User: How can a nanobody grip a hydrophobic patch ringed by charged side chains? That is the problem at this site on a DUF4252 domain-containing protein.

Target: MKNTFKIILVLFFFLNIFNSEAQKVKDTSDNSAYLLKSEKPKFQITFPTNYKLEDSKTEKGLKTMFYRAVKNDDVYMFKFTEHKNPAVSPDNQVYMNASLESFVTGIHAELIKKFEFKEKKEKGLEAFLKIPDTQMNVFYRVLIVKHVQYQLIIITKAEEKTEEIINFFKSFHI

Starting nanobody: QVQLQESGGGLVQAGGSLRLSCAASGNISSSYRMGWYRQAPGKEREFVAAIYRLIPPIYADSVKGRFTISRDNAKNTVYLQMNSLKPEDTAVYYCASSRSSYWGQGTQVTVSS

Predicted starting complex, target first:
Amino acid sequence: MKNTFKIILVLFFFLNIFNSEAQKVKDTSDNSAYLLKSEKPKFQITFPTNYKLEDSKTEKGLKTMFYRAVKNDDVYMFKFTEHKNPAVSPDNQVYMNASLESFVTGIHAELIKKFEFKEKKEKGLEAFLKIPDTQMNVFYRVLIVKHVQYQLIIITKAEEKTEEIINFFKSFHI
Amino acid sequence: QVQLQESGGGLVQAGGSLRLSCAASGNISSSYRMGWYRQAPGKEREFVAAIYRLIPPIYADSVKGRFTISRDNAKNTVYLQMNSLKPEDTAVYYCASSRSSYWGQGTQVTVSS
Repeated sequence: MKNTFKIILVLFFFLNIFNSEAQKVKDTSDNSAYLLKSEKPKFQITFPTNYKLEDSKTEKGLKTMFYRAVKNDDVYMFKFTEHKNPAVSPDNQVYMNASLESFVTGIHAELIKKFEFKEKKEKGLEAFLKIPDTQMNVFYRVLIVKHVQYQLIIITKAEEKTEEIINFFKSFHI
Repeated sequence: QVQLQESGGGLVQAGGSLRLSCAASGNISSSYRMGWYRQAPGKEREFVAAIYRLIPPIYADSVKGRFTISRDNAKNTVYLQMNSLKPEDTAVYYCASSRSSYWGQGTQVTVSS
């Protein structure tokens, strides 16, 4: 699968970046200091605390943005990847599964459970992972809307979703 | 398989700093996780820190805020910067890779009061 290899490569490597739209959203600071809102692609998500843009990259028809926030030793990560040419997007189920597998391999994690979720009109994959030798677990979601893949990732000592994790997941919408 | 060699240990007074190095014989950019562990006399080996390609580093609670793990892929080397050292940090420190199942000889760190 040609596009599956591109997804894997995007997870490991990036510089030079889909910046203009992210920068327009970033500075809605008042009651939205925790709100990340984007116009292209259109979405919003609210972090449990101040977030920052960690990395952004555009290469080979893909634009990837990566955001992170840290609260009480929990790490909240949000990443989106946009295909500049939607005609080359892979099948959604294939793309989501490949991204989960690449992430599991990429952090040397144990996949404990994986399941599909549906919220409102959106659906995707959710997973729970354990990180060996550490006390850290991962709550992972991936979904695709209009040829943009979104990954929501929380690294935490919690063994079940906390209210903050649930709120983070629910805060994502188009 | 990656071969690892630790260095940079020594004797230091409490409050001091050391930087440990872990030189790799193979390309560490293909290792999804590199880590540091330590073992004090009469104690079990314990996790200290790990660095990943896809997530932020993870630290044991006992070292968080004082130790920093980093890597230099061009030099094939992982570092552990240890600040604000305490006598309880005294141990042999070992480097590990997700691609290696063996422990080396480690590097001794001794923190005097």

Model: It needs to cover the nonpolar surface while accommodating the charges. Here its CDR2 loop covers target Met77, Phe103, Ile107 and Ile131, while binder Arg33, Asp61 and Lys64 pair with target Asp133, Lys157 and Asp73. Numbering is sequential along each chain, not an antibody scheme. All structures and effects here are computed predictions, plausible but unmeasured. Each variant alters the template, the best nanobody so far.

User: What does Y52H+R53Y+P56M+I58G do? Tyr52 touches target Ile107 and Ile131, Pro56 target Arg68 and Val75, and Ile58 target Ile131, Thr134 and Met136. Arg53 has no steady partner.

Model: Predicted affinity decreases sharply, and no reliable binding arrangement emerges. Lost nonpolar packing is a likely cause, though no single replacement can be blamed.

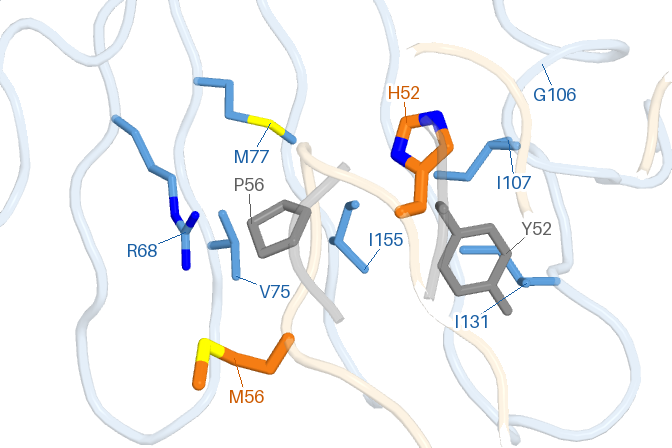
P56M and Y52H near target Arg68, Val75, Ile107 and Ile131, with old side chains gray, new ones orange and target residues blue. In every panel, a dashed line is a polar contact in that particular model; the text goes by what most predictions agree on, which may be fewer bonds.

User: And R33M? Arg33 touches target His108, hydrogen-bonds to the Pro132 backbone and forms a salt bridge with Asp133.

Model: Predicted affinity is essentially unchanged, so the template stays. Met33 keeps only the His108 contact, suggesting that the polar links add little net benefit, perhaps because water competes for them.

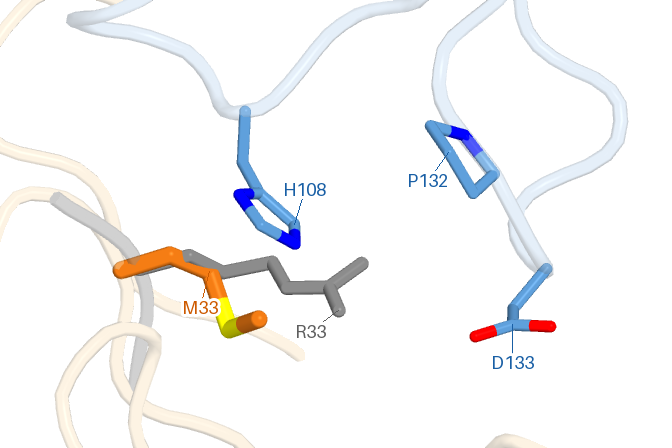
R33M beside target His108, Pro132 and Asp133.

User: Binder Tyr32 rests against target Thr105 and Gly106. What about Y32N?

Model: Predicted affinity increases, and this becomes the template. Asn32 still touches Gly106 and hydrogen-bonds to the Thr105 backbone. A small amide probably suits this exposed backbone better than a bulky ring.

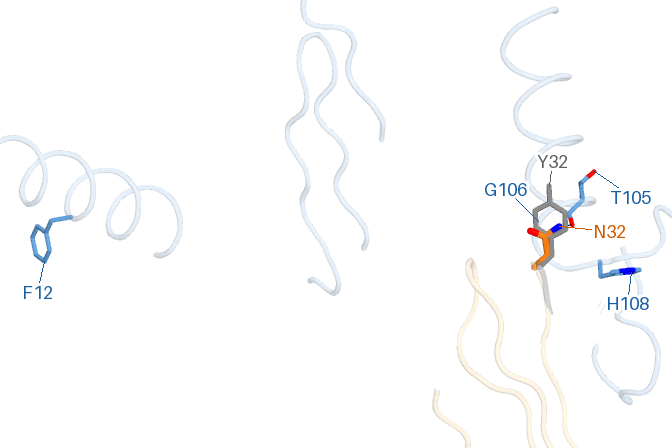
Y32N beside target Thr105, Gly106 and His108.

User: What about R33S+I55A+P56T+I58V? Ile55 sits among target Met77, Phe103, Ile107 and Ile155. Arg33 holds target Pro132 and Asp133, while Pro56 and Ile58 pack as before.

Model: The predicted effect is strongly negative. The nanobody has no dependable placement, plausibly because shortening both isoleucines leaves the hydrophobic patch underfilled, although the four effects cannot be separated.

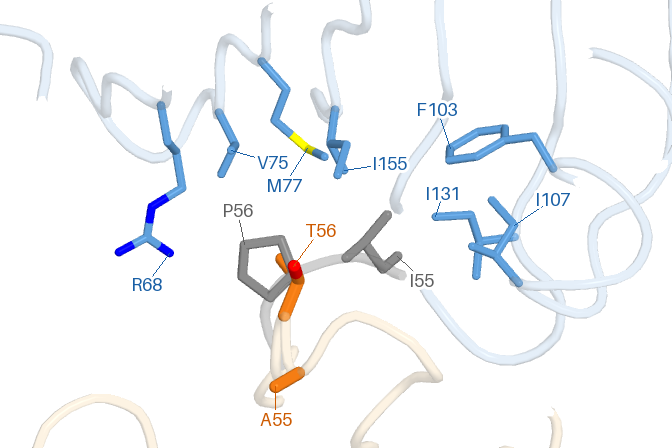
I55A and P56T, laid onto the template's pose, near target Arg68, Val75, Met77 and Phe103.

User: Binder Leu54 lies against the target helix at Phe103, Gly106 and Ile107. How does L54P fare?

Model: Predicted affinity decreases greatly. Pro54 touches the same residues, and binder Ser98 loses target His108. These contacts hardly explain so large a drop; proline's constrained backbone may strain the loop.

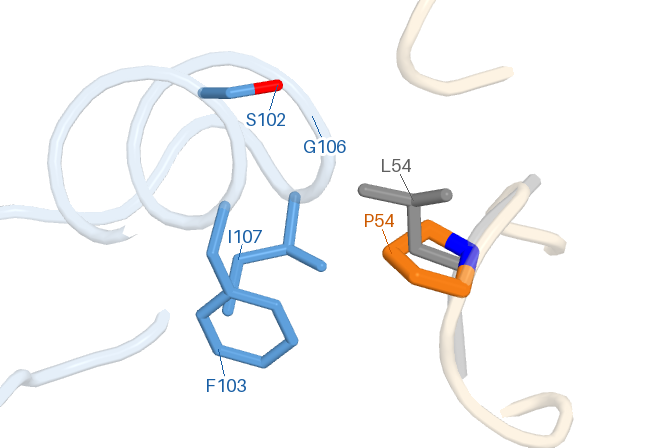
L54P against target Phe103, Gly106 and Ile107.

User: Consider N32K+I55V+P56K+S98A. The old residues' target partners include Thr105, Phe103, Arg68 and His108, respectively.

Model: The predicted effect is very negative, with no trustworthy pose. Lys56 might repel target Arg68, and Val55 might leave a gap, but neither is tested alone.

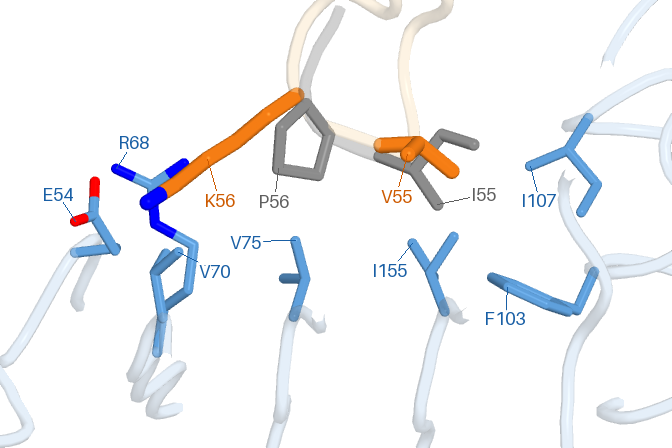
I55V and P56K, laid onto the template's pose, near target Arg68, Val75, Phe103 and Ile107.

User: And R33V+Y52G+L54V+P56I? Arg33 pairs with target Asp133, Tyr52 and Leu54 share target Ile107, and Pro56 meets target Arg68 and Val75.

Model: Predicted affinity decreases steeply, and the complex is too uncertain to read contacts from. Removing the ring at 52 while reshaping its neighbors may dismantle the loop's packing surface.

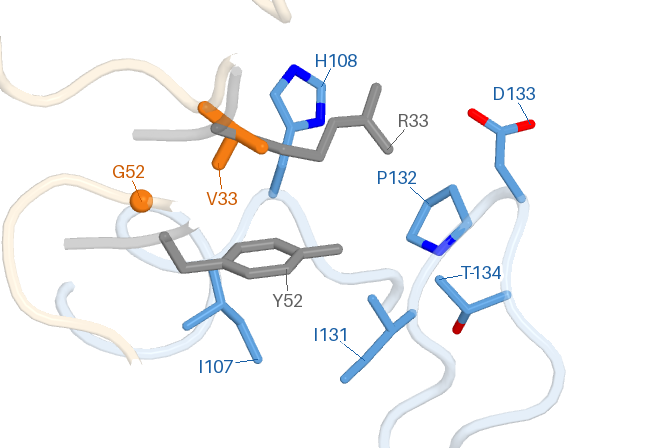
R33V and Y52G, laid onto the template's pose, near target Ile107, Ile131 and Asp133.

User: What happens with N32Q+Y52I+L54E+I55F? Asn32 bonds to target Thr105, and the other three surround target Ile107.

Model: There is a large decrease in predicted affinity. Gln32 lacks the backbone bond, and binder Ile52 and Ile58 lose target Ile131. Glu54 trades helix packing for a salt bridge with target Lys79, while Phe55 keeps isoleucine's partners. The new charge pair apparently cannot offset the other changes.

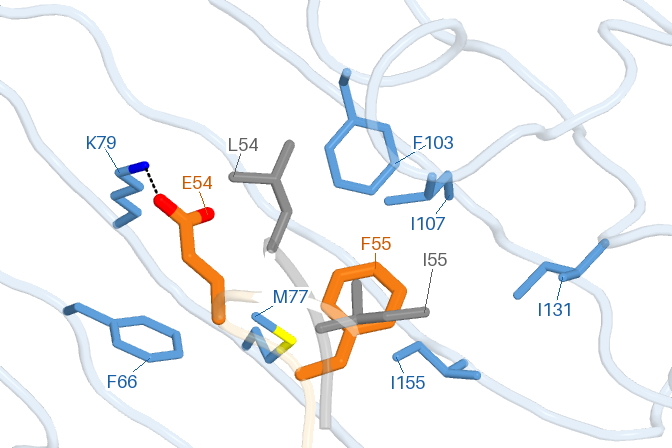
I55F and L54E near target Met77, Lys79, Phe103 and Ile107.

User: What about Y52I alone, replacing the ring that touches target Ile107 and Ile131?

Model: The predicted effect is neutral, and the template keeps tyrosine. Ile52 reaches only Ile107, and binder Leu54 and Ile55 lose target Phe103. A sizeable nonpolar side chain seems adequate here, so this replacement alone does not explain the previous result.

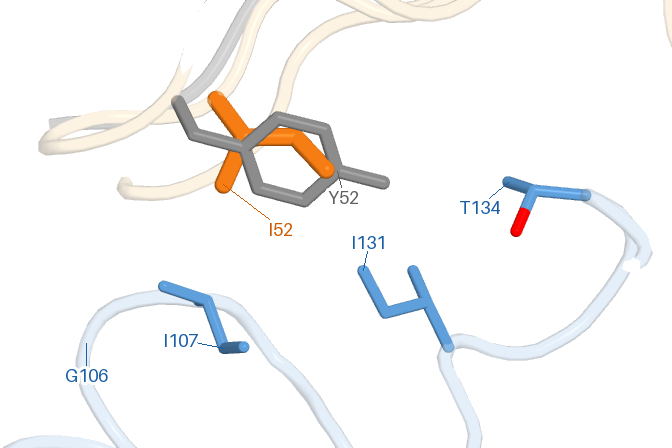
Y52I near target Ile107 and Ile131.

User: How about L54Q+S98G+S100G+S101D? Leu54 lies on the target helix. In CDR3, Ser98 touches target His108, while Ser100 and Ser101 lack steady partners.

Model: The predicted effect is positive, and all four replacements enter the template. Gln54 keeps target Phe103 and Gly106. Gly98 and Asp101 only graze target His108, but binder Arg99 now lies against target His108 and Pro132. Meanwhile, Asn32 loses its backbone bond, and Tyr52 and Ile58 lose target Ile131. The glycines may let CDR3 reposition Arg99, though the credit belongs to the set.

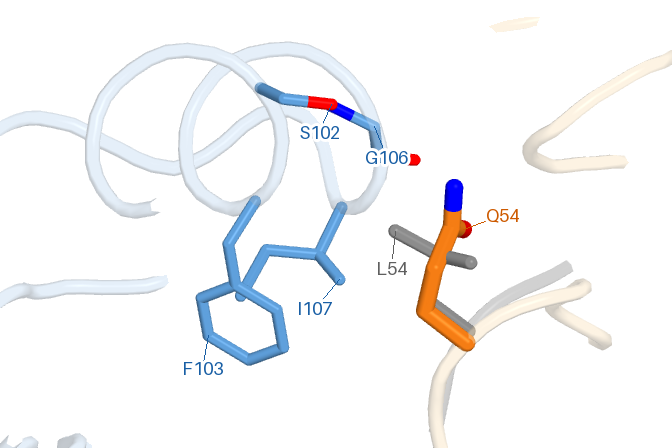
L54Q beside target Phe103, Gly106 and Ile107.

User: Binder Ile55 still contacts target Met77, Phe103, Ile107 and Ile155. What does I55L do?

Model: Predicted affinity decreases. Leu55 keeps those partners, but binder Pro56 loses target Val75, and Ile58 loses target Met136. Different branching probably shifts the neighboring loop, so shape matters as well as hydrophobicity.

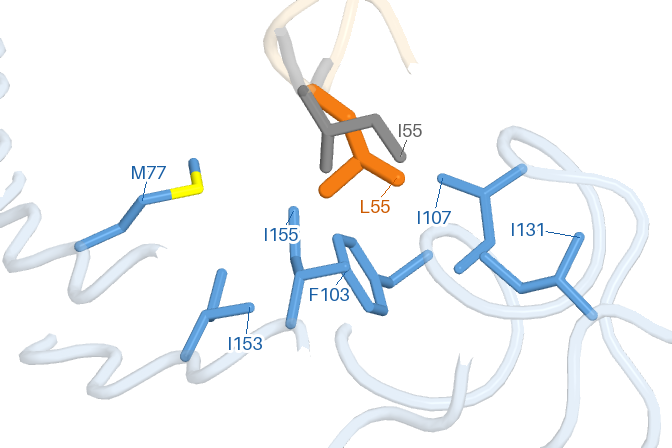
I55L among target Met77, Phe103, Ile107 and Ile155.

User: And Q54T+I55L+I58P+G98V? Gln54 and Ile55 share target Phe103, Ile58 touches target Thr134 and Met136, and Gly98 brushes target His108.

Model: A strongly negative effect is predicted, without a credible bound structure. I55L is already unfavorable alone, and proline at 58 may further distort the backbone.

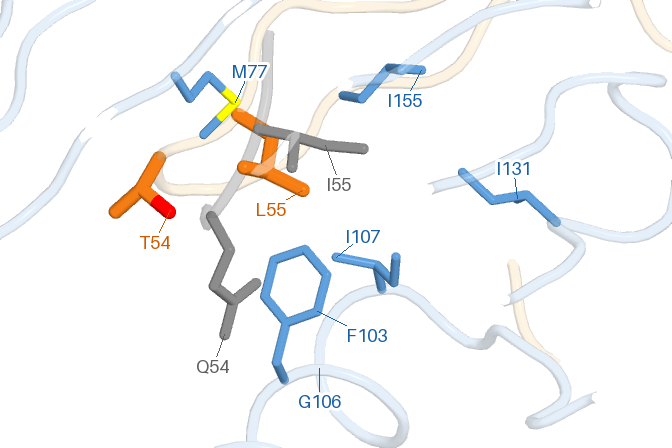
I55L and Q54T, laid onto the template's pose, near target Met77, Phe103 and Gly106.

User: Binder Pro56 now touches target Arg68, Val75 and Met77. What follows from P56D?

Model: Predicted affinity decreases markedly. Asp56 forms a salt bridge with Arg68 and still touches Val75, but not Met77. Placing a charge against nonpolar surface and giving up proline's rigidity probably cost more than the bridge returns.

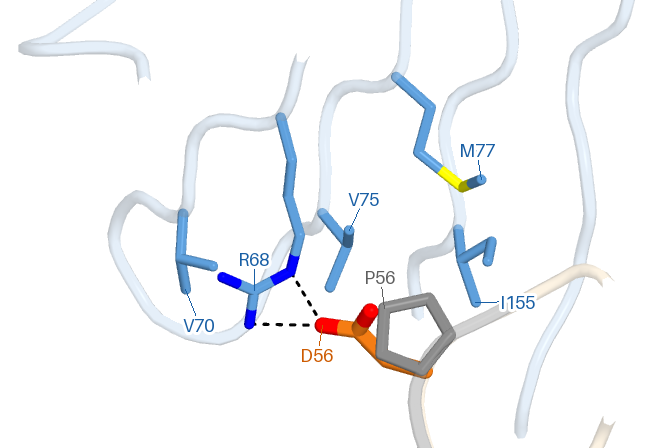
P56D beside target Arg68, Val75 and Met77.

User: What about S31T, where the binder's serine has no lasting target contact?

Model: Predicted affinity holds level, and Ser31 stays. Thr31 also finds no steady partner, which likely explains the indifference.

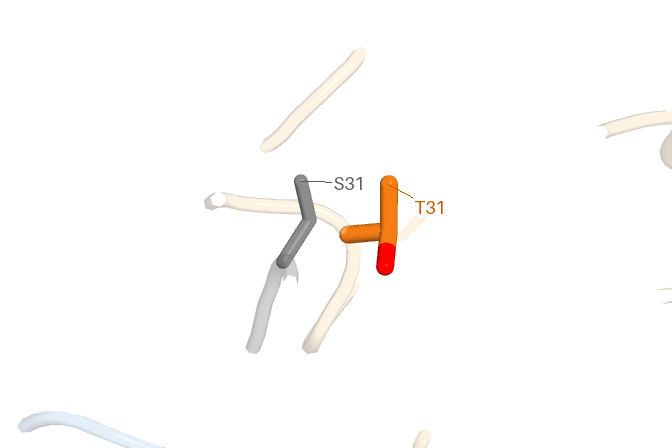
S31T, with no target residue close enough to draw.

User: Binder Ile58 rests on target Thr134 and Met136. How does I58R fare?

Model: The predicted effect is severely negative, and no convincing pose remains. This largely nonpolar spot probably cannot accommodate a long, charged side chain, even with target Asp73 nearby.

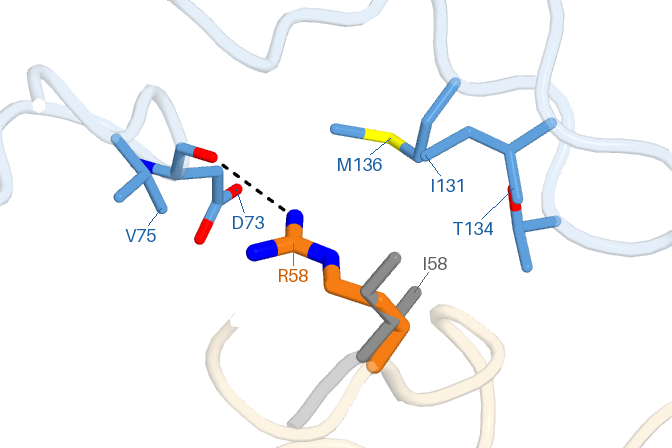
I58R near target Asp73, Ile131, Thr134 and Met136.

User: Binder Tyr52 currently touches only target Ile107. What does Y52F do?

Model: Predicted affinity increases, making this the template. Phe52 reaches both Ile107 and Ile131, and binder Arg33 regains its hydrogen bond to the target Pro132 backbone. Dropping the hydroxyl likely lets the ring settle against the two isoleucines.

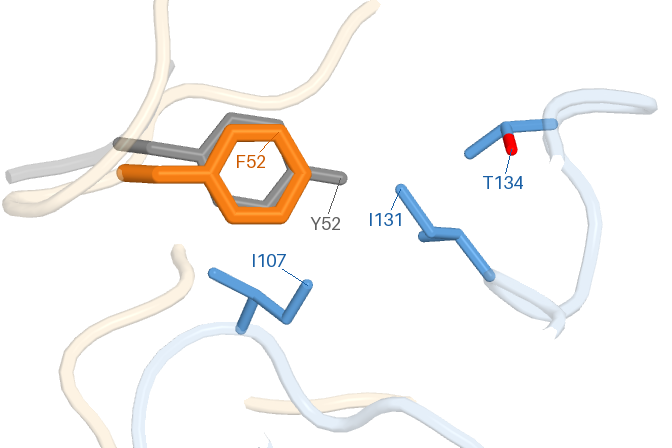
Y52F beside target Ile107, Ile131 and Thr134.

User: Binder Ser31 now just brushes target His108. What about S31D?

Model: No appreciable change in affinity is predicted, so the template stands. Asp31 makes no persistent target contact and probably faces solvent.

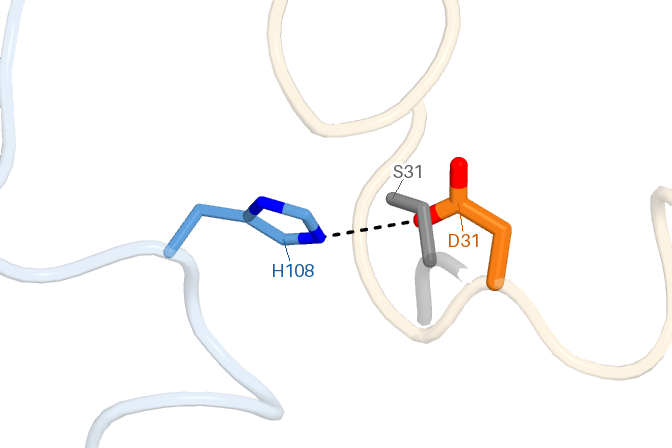
S31D near target His108.

User: Which design is best overall?

Model: It carries Y32N+Y52F+L54Q+S98G+S100G+S101D. Its predicted affinity is far above the start's, and its interface is modelled with confidence.

Final nanobody: QVQLQESGGGLVQAGGSLRLSCAASGNISSSNRMGWYRQAPGKEREFVAAIFRQIPPIYADSVKGRFTISRDNAKNTVYLQMNSLKPEDTAVYYCASGRGDYWGQGTQVTVSS

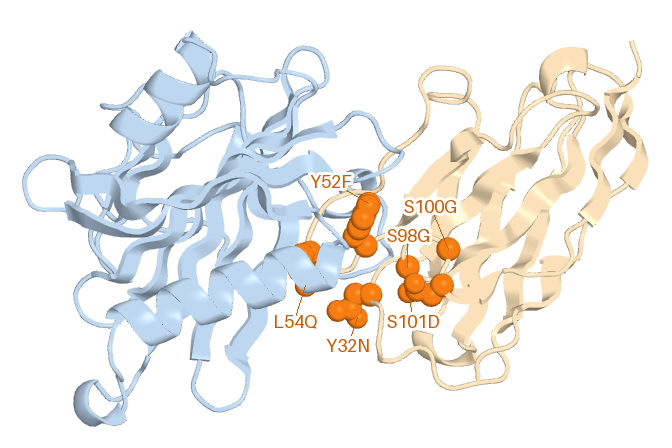
The final complex, with the target pale blue, the binder pale orange and side chains that differ from the start as orange spheres.

User: So what does this target want from a binder?

Model: The predictions favor a closely fitted, nonpolar CDR2 core: Phe52 on target Ile107 and Ile131, Ile55 among target Met77, Phe103, Ile107 and Ile155, Pro56 against target Arg68, Val75 and Met77, and Ile58 on target Ile131, Thr134 and Met136.

At the edge, they favor a small amide at binder position 32, and Gln54 together with a glycine-containing CDR3 in which Arg99 meets target His108 and Pro132. Framework Tyr37 and Phe47 cover target Asp133, and binder Asp61 pairs with target Lys157. Binder position 31 tolerates threonine or aspartate, and 33 tolerates methionine.

They disfavor proline at 54, leucine at 55, aspartate at 56, arginine at 58, and replacing several core residues at once. A new salt bridge does not appear to compensate for disturbed packing here.